# Side-chain recognition between a helical minibinder and a Streptomyces protein

The starting design was a 69-residue minibinder that laid its second and third helices against a putative restriction endonuclease domain-containing protein from Streptomyces. All structures and effects on binding described here were computed, and none was measured.

Target sequence: MIPAPGAKHQRASSRLWHVLDAAAEAAGAPVEVLKTVNVVLPEGLFIPDIAVVDARTVDEDPVACEAEAVLLVVVVSSPASRRIDRLFKPPFYADGGIEHLWRLELEPVPALIVSQLENGRYMERTVAEEGRMTLIEKPFPVEADPAALVRRKR

Starting binder sequence: RERIFRQMKDDALRHVAENVGEEYVAEAEEIFSAAVARGLRRGLSPEEMAELMREMLDAIEEYAREQAQ

Backbone model:
Amino acid sequence: MIPAPGAKHQRASSRLWHVLDAAAEAAGAPVEVLKTVNVVLPEGLFIPDIAVVDARTVDEDPVACEAEAVLLVVVVSSPASRRIDRLFKPPFYADGGIEHLWRLELEPVPALIVSQLENGRYMERTVAEEGRMTLIEKPFPVEADPAALVRRKR
Amino acid sequence: RERIFRQMKDDALRHVAENVGEEYVAEAEEIFSAAVARGLRRGLSPEEMAELMREMLDAIEEYAREQAQ
């Protein structure tokens, strides 16, 4: 087990979870938005920060979700973890056939990189930049502003 | 070739435990094991695997350094 993520990481992931959960509900998508669930990939078990999973699979209460049931994984990156999250993890998720991969970069400027699997590789479709709401249409309509995900409360 | 790749992984994990921090071994093992499995499936040469392992190890060290700050 790696050291637990710091509070800024957890704040951002929790806020993105809330955005995804609300959007899935509004779209009537038959999914559950889960945090820190085991995902079975061809090369081993991985624990993304967020996984959007077929609701019927969740109802079976598995200890680990098969990749086929996962529509989207989200990885929340600090500057320190960026190389691992950007370069080394995506091929493993792609090998599992997971259609959507999002990376939320927290610093120096928050950004949400939205990718979709195509021909065994993730292709960036949208980059949501701080300061405005960006509509992401798949796997279901989601509006997000990365600044809101990292904003300090005063 | 499988034995060589597993030895590379074991050596890298030992390096993490001894020089980076025992608390990072579990994540490193996850990533290194997955990389070995993938490299074997894709037919990487020992030289290609060694370079990949070095890059991953360097990334783990960077991550650990930032967490310690």

Binder helix 2 ran from the target's N-terminal Ile2 and Pro3, past its Glu43 and Phe46, to a helical surface bearing Lys89, Phe92 and Asp95. Binder helix 3 covered the target's Ala80, Ser81, Arg83, Ile84 and Phe88. Salt bridges joined the binder's Arg38 and Arg41 to acidic target residues, and its Asp58 and Glu62 to target Arg83.

Each variant was made from, and compared with, the best design up to that point, called the template. Changes always refer to the binder.

## I31F

Ile31, in helix 2, rested against target Lys89. Our calculations indicated that I31F favored complex formation. The phenylalanine reached the target's Ile84, Phe88 and Phe92, probably because its longer, flat side chain could cover a hydrophobic patch that isoleucine had not reached. This variant became the template.

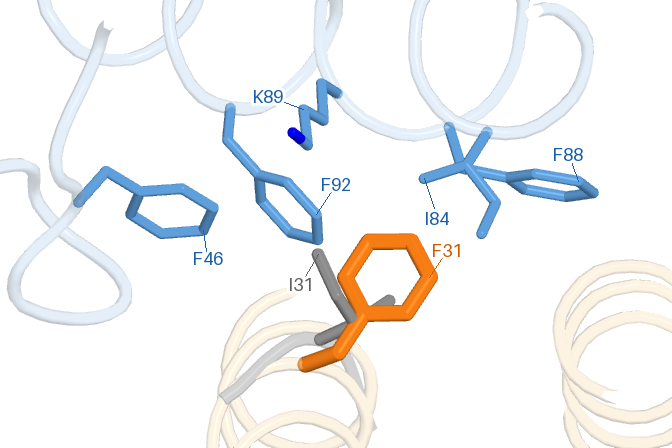
I31F beside target Phe46, Ile84, Phe88, Lys89 and Phe92, with the old side chain gray, the new one orange and target residues blue. Each close-up shows one of several predicted models, with close polar atoms joined by dashes; some don't hold up in repeat predictions, and the text doesn't count them.

## A34M

One turn along, Ala34 lay against the target's Glu43, Phe46 and Phe92. The predicted verdict on A34M was strongly destabilizing for binding. Methionine met the same residues, while the binder's Phe31 lost touch with target Phe92. The longer side chain may have disturbed its neighbor's fit in this template, and it was not retained.

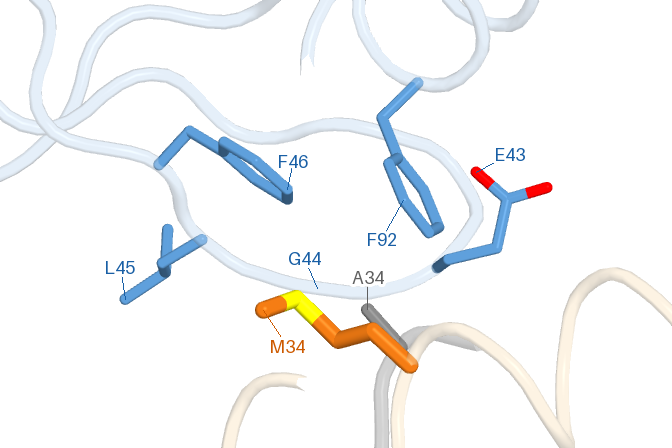
A34M with target Glu43, Gly44, Leu45, Phe46 and Phe92.

## R41E + Y63S

Arg41 in helix 2 formed salt bridges with target Glu43 and Asp95, and Tyr63 in helix 3 covered target Ala80 and Ser81. With R41E + Y63S applied, predicted binding was greatly reduced. Glu41 found no lasting partner, and Ser63 only grazed the target's Ala80 and Ile84. Placing a negative charge near carboxylates and removing a broad ring were both plausible causes. Neither change was kept.

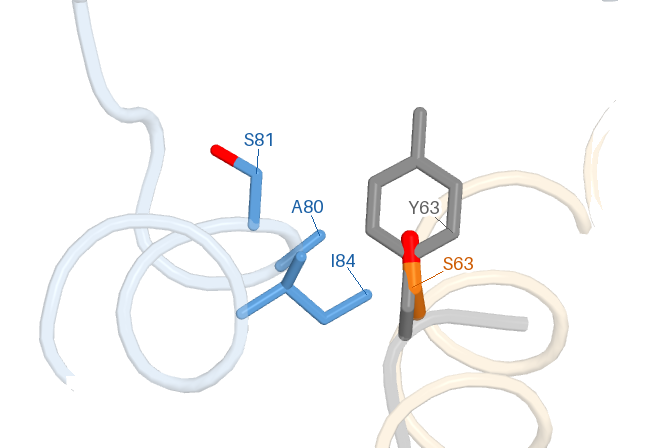
Y63S with target Ala80, Ser81 and Ile84.

## F31H + A34V

Phe31 contacted the target's Ile84, Phe88 and Phe92, and Ala34 its Glu43, Phe46 and Phe92. For a binder carrying F31H + A34V, expected affinity fell steeply. No reliable bound arrangement emerged, so new contacts could not be assigned. Histidine is more polar than phenylalanine and valine's branching suits helices poorly, but either explanation was conjecture. The template stood.

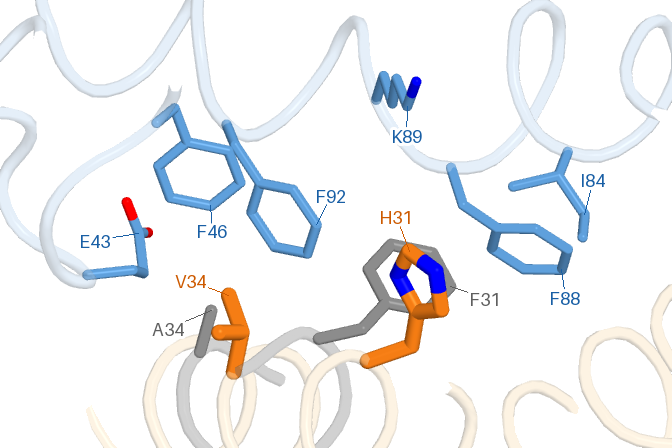
F31H + A34V with target Glu43, Phe46, Ile84, Phe88, Lys89 and Phe92.

## A35M

The next variant examined A35M in helix 2, where alanine just brushed target Phe92. Modelled binding was enhanced. Methionine's contact with that ring remained marginal, although the binder's Phe31 gained a contact with target Lys89. The benefit may have been indirect, since the methionine's own contacts did not explain it. A35M joined I31F in the template.

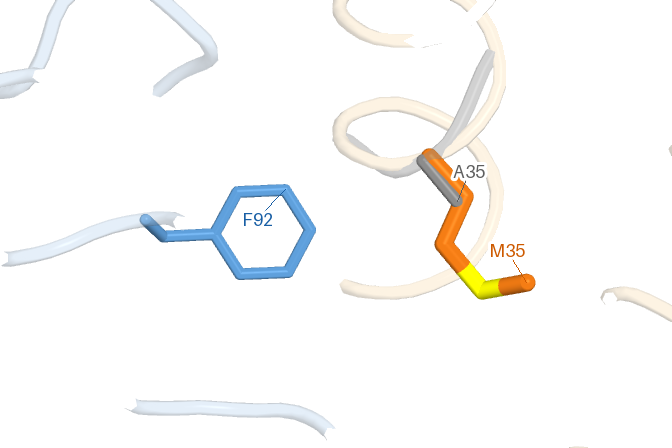
A35M with target Phe92.

## A34N + M56I

Ala34 still faced target Glu43, Phe46 and Phe92, while Met56 in helix 3 touched target Ile84 and Phe88. The calculations indicated that A34N + M56I disfavored complex formation. Asn34 kept alanine's partners and the binder's Met35 settled against target Phe92, but Ile56 reached only Phe88. A polar amide among aromatic rings, or the shorter reach at position 56, could have been responsible. Both changes were dropped.

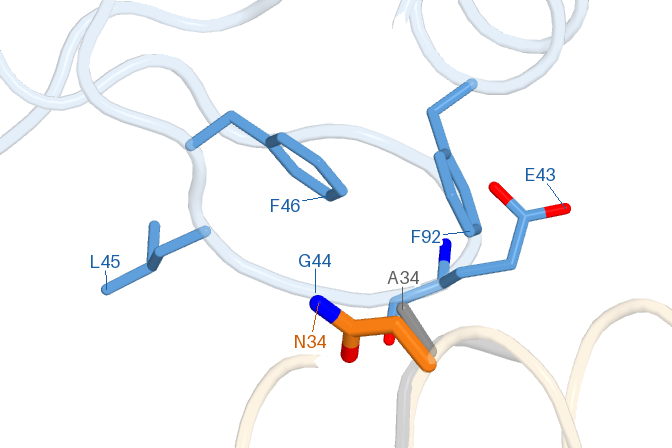
A34N with target Glu43, Gly44, Leu45, Phe46 and Phe92.

## A34M + Y63Q

This pair replaced Ala34, beside target Glu43, Phe46 and Phe92, and Tyr63, over target Ala80 and Ser81. It was computed to be strongly destabilizing for binding. Met34 added target Gly44 to its contacts, but Gln63 retained only Ala80, and the binder's Ala37 lost target Glu43. Because A34M had already fared badly alone, the loss could not be assigned to the missing tyrosine. The template was unchanged.

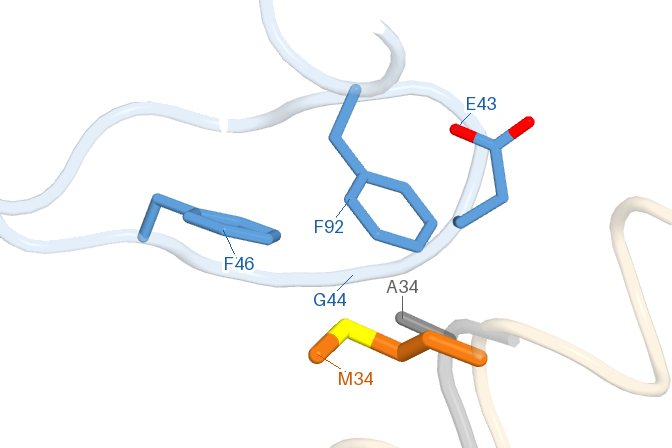
A34M with target Glu43, Gly44, Phe46 and Phe92.

## F31W + R41W

In the current template, Phe31 touched target Phe46, Ile84 and Lys89, and Arg41 paired with target Glu43 and Asp95. With F31W + R41W applied, predicted binding was much weaker.

Trp31 extended to target Phe88 and Phe92, whereas Trp41 merely leaned on Asp95, without salt bridges. The binder's Arg38 gained a salt bridge to target Glu43 but lost its packing against Asp95, and Ala34 lost Glu43. Wider aromatic contact apparently failed to offset the disrupted charge network, though Trp31 may itself have been too bulky. The pair was discarded.

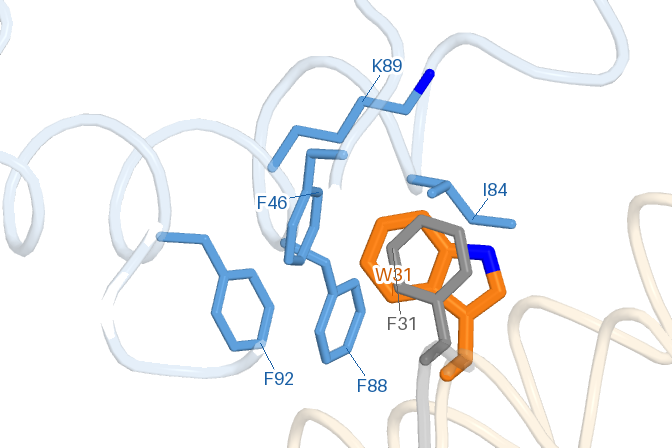
F31W with target Phe46, Ile84, Phe88, Lys89 and Phe92.

## E30Q

Glu30, in helix 2, made only glancing contact with target Leu45. With E30Q, expected affinity held about steady. Glutamine formed a hydrogen bond to the Leu45 backbone, and its amide can donate such a bond where a carboxylate cannot. That bond brought no evident advantage here, and the template kept Glu30.

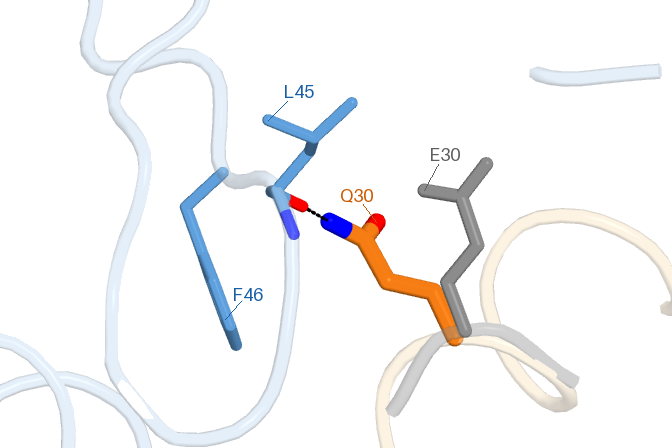
E30Q with target Leu45 and Phe46.

## A26G + A34I

Here two helix 2 alanines were replaced: Ala26, which skimmed target Ile2, and Ala34, against target Glu43, Phe46 and Phe92. Modelled binding was sharply diminished, and the binder could not be placed with confidence. Glycine and β-branched isoleucine both favor helices less than alanine does, so a less stable helix 2 was one possible cause. Neither was carried forward.

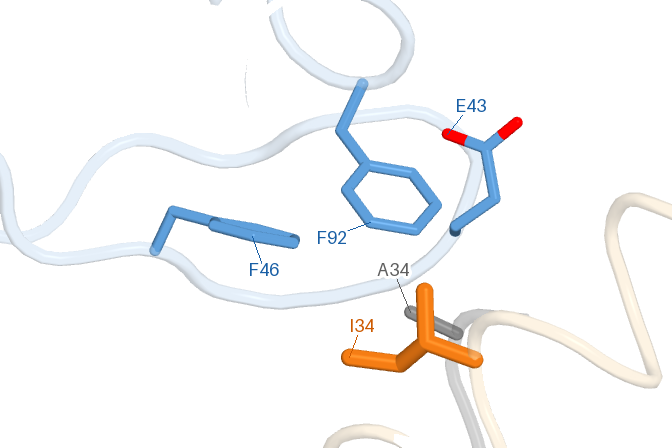
A34I with target Glu43, Phe46 and Phe92.

## A34P

Ala34, with the same target neighbors, was next changed to proline. Our calculations indicated that A34P disfavored complex formation. Proline preserved the contacts with target Glu43, Phe46 and Phe92, and the binder's Met35 gained target Phe88. The contacts therefore offered no explanation, but proline lacks the backbone NH needed within a helix and may have strained this one. Alanine stayed.

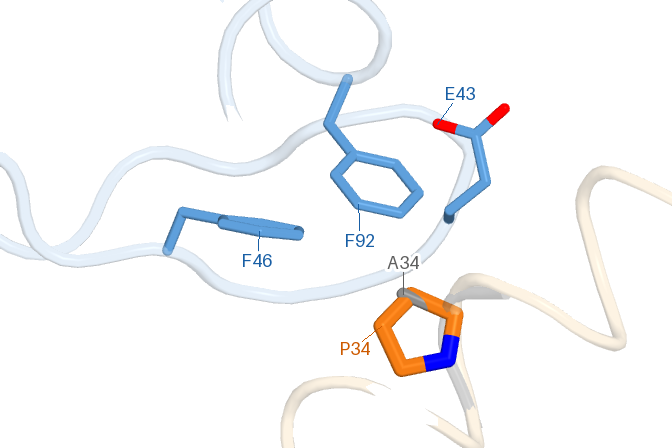
A34P with target Glu43, Phe46 and Phe92.

## L52M + A59H

In helix 3, Leu52 lightly touched target Phe88, and Ala59 sat against target Arg83 and Ile84. The predicted verdict on L52M + A59H was strongly destabilizing. Both new residues kept the old partners, but helix 2 contacts shifted. The binder's Ala34 and Ala37 lost target Glu43, and its Arg38 traded packing against target Asp95 for Pro91. A bulky histidine may have tilted the binder, although its effect was not isolated. The template was retained.

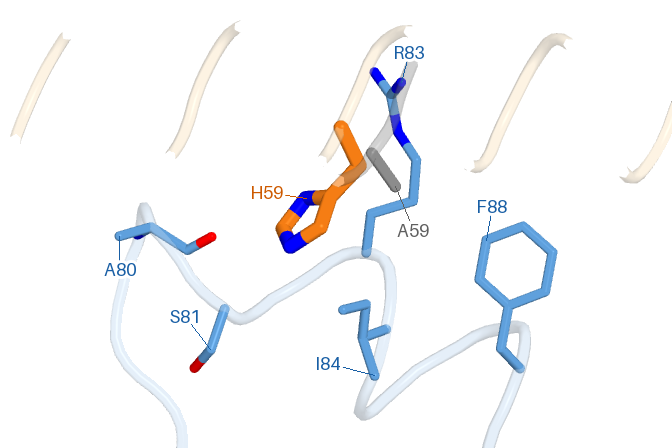
A59H with target Ala80, Ser81, Arg83, Ile84 and Phe88.

## A37K + M56F

Ala37 in helix 2 touched target Glu43, and Met56 lay on target Ile84 and Phe88. With A37K + M56F applied, predicted binding was enhanced. Lys37 stayed against Glu43 and hydrogen-bonded to the backbone of target Pro42, while Phe56 kept methionine's partners. A positive donor near an acidic loop and a rigid ring on a hydrophobic patch could each have helped. Both entered the template.

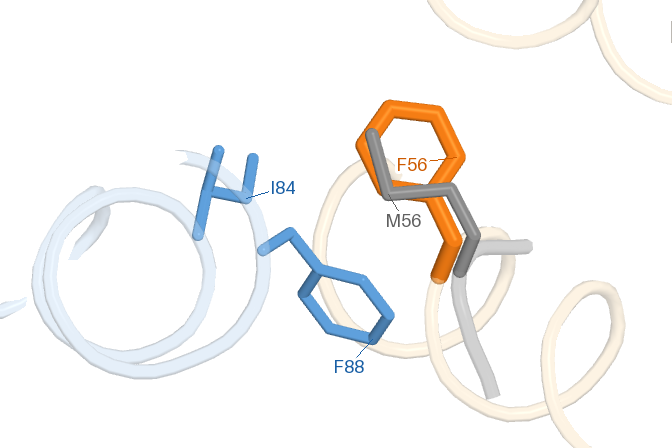
M56F with target Ile84 and Phe88.

## E30Q with Lys37 and Phe56 present

Glu30 still only grazed target Leu45 when E30Q was applied to the new template. This time, expected affinity rose. Gln30 again bonded to the Leu45 backbone, even as the binder's Glu23 lost target Pro3, its Leu52 lost target Phe88, and its Glu55 lost a backbone hydrogen bond with target Arg83. The same bond had accompanied a neutral result earlier, so its value seemed to depend on the surrounding interface. E30Q was adopted.

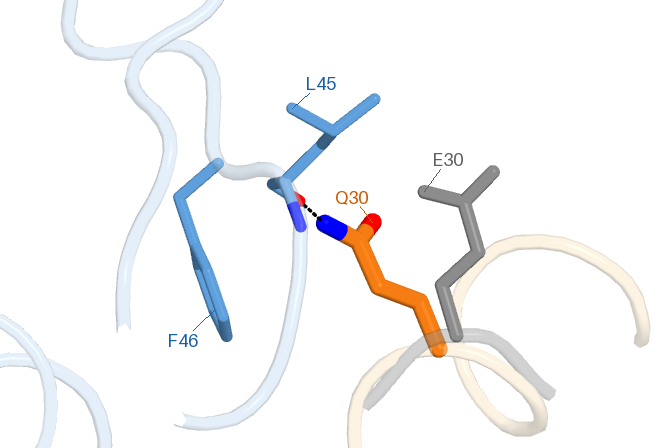
E30Q with target Leu45 and Phe46.

## A59K

The next variant examined A59K, where alanine sat against target Arg83. Modelled binding was greatly diminished. Lysine remained against that arginine, and the binder's Met35 gained target Phe88. Like-charge repulsion was plausible, and the poor result with histidine also suggested limited room. Ala59 was kept.

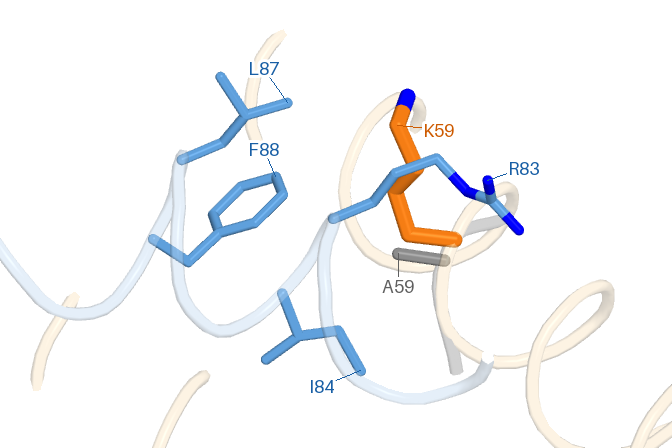
A59K with target Arg83, Ile84, Leu87 and Phe88.

## A34M + E66I

Ala34 faced target Glu43, Phe46 and Phe92, and Glu66, near the end of helix 3, touched target Ala80. The calculations indicated that A34M + E66I favored complex formation, and both changes were retained.

Met34 added target Gly44, and Ile66 reached target Pro79 as well as Ala80. The binder's Glu55 and Ala59 gained target Phe88, and its Tyr63 gained target Ile84. A nonpolar residue at position 66 may have seated helix 3 more closely. Methionine had fared badly in earlier templates, so either its altered surroundings now accommodated it or E66I outweighed its cost.

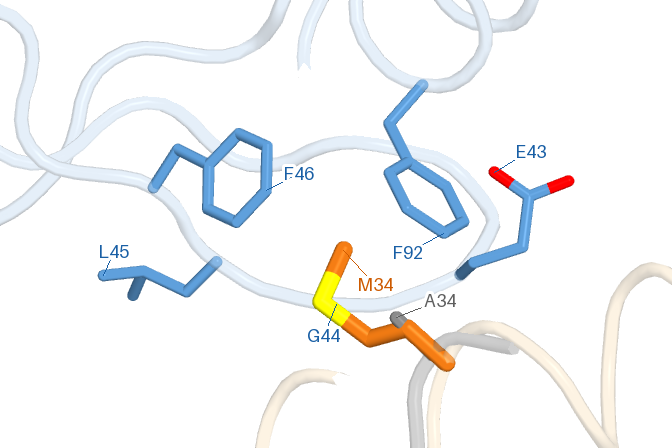
A34M with target Glu43, Gly44, Leu45, Phe46 and Phe92.

## The resulting design

The best design overall carried E30Q + I31F + A34M + A35M + A37K + M56F + E66I. Its interface was modelled with confidence, and its predicted binding was far better than that of the start.

Final binder sequence: RERIFRQMKDDALRHVAENVGEEYVAEAEQFFSMMVKRGLRRGLSPEEMAELMREFLDAIEEYARIQAQ

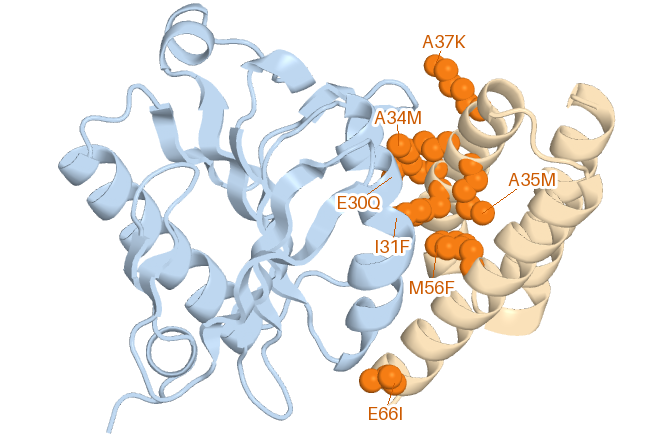
The final complex, with the target pale blue, the binder pale orange and side chains that differ from the start as orange spheres.

## What the target asks of a binder

The predictions favored hydrophobic cover for the target's Phe46, Ile84, Phe88 and Phe92. Phenylalanine at binder position 31 had the most direct support, with phenylalanine at 56 helping as part of a pair and methionine at 35 helping from the margin. Over the target's Pro79 to Ser81, the preferred design placed tyrosine at 63 and isoleucine at 66.

Around this core, the predictions favored complementary polar groups. The binder's Arg38 and Arg41 served the acidic patch of target Glu43 and Asp95, and its Glu62 paired with target Arg83. Binder Lys37 and Gln30 hydrogen-bonded to the target backbone at Pro42 and Leu45.

They disfavored lysine, and possibly any bulky residue, at binder position 59, and proline at 34. Variants that removed Arg41 or Tyr63, put histidine or tryptophan at 31, or put valine, isoleucine or asparagine at 34 also fared poorly, though always alongside another change. Alanine was the dependable choice at 34, where methionine succeeded only in the last template and together with Ile66, so its value has to be judged anew in each setting.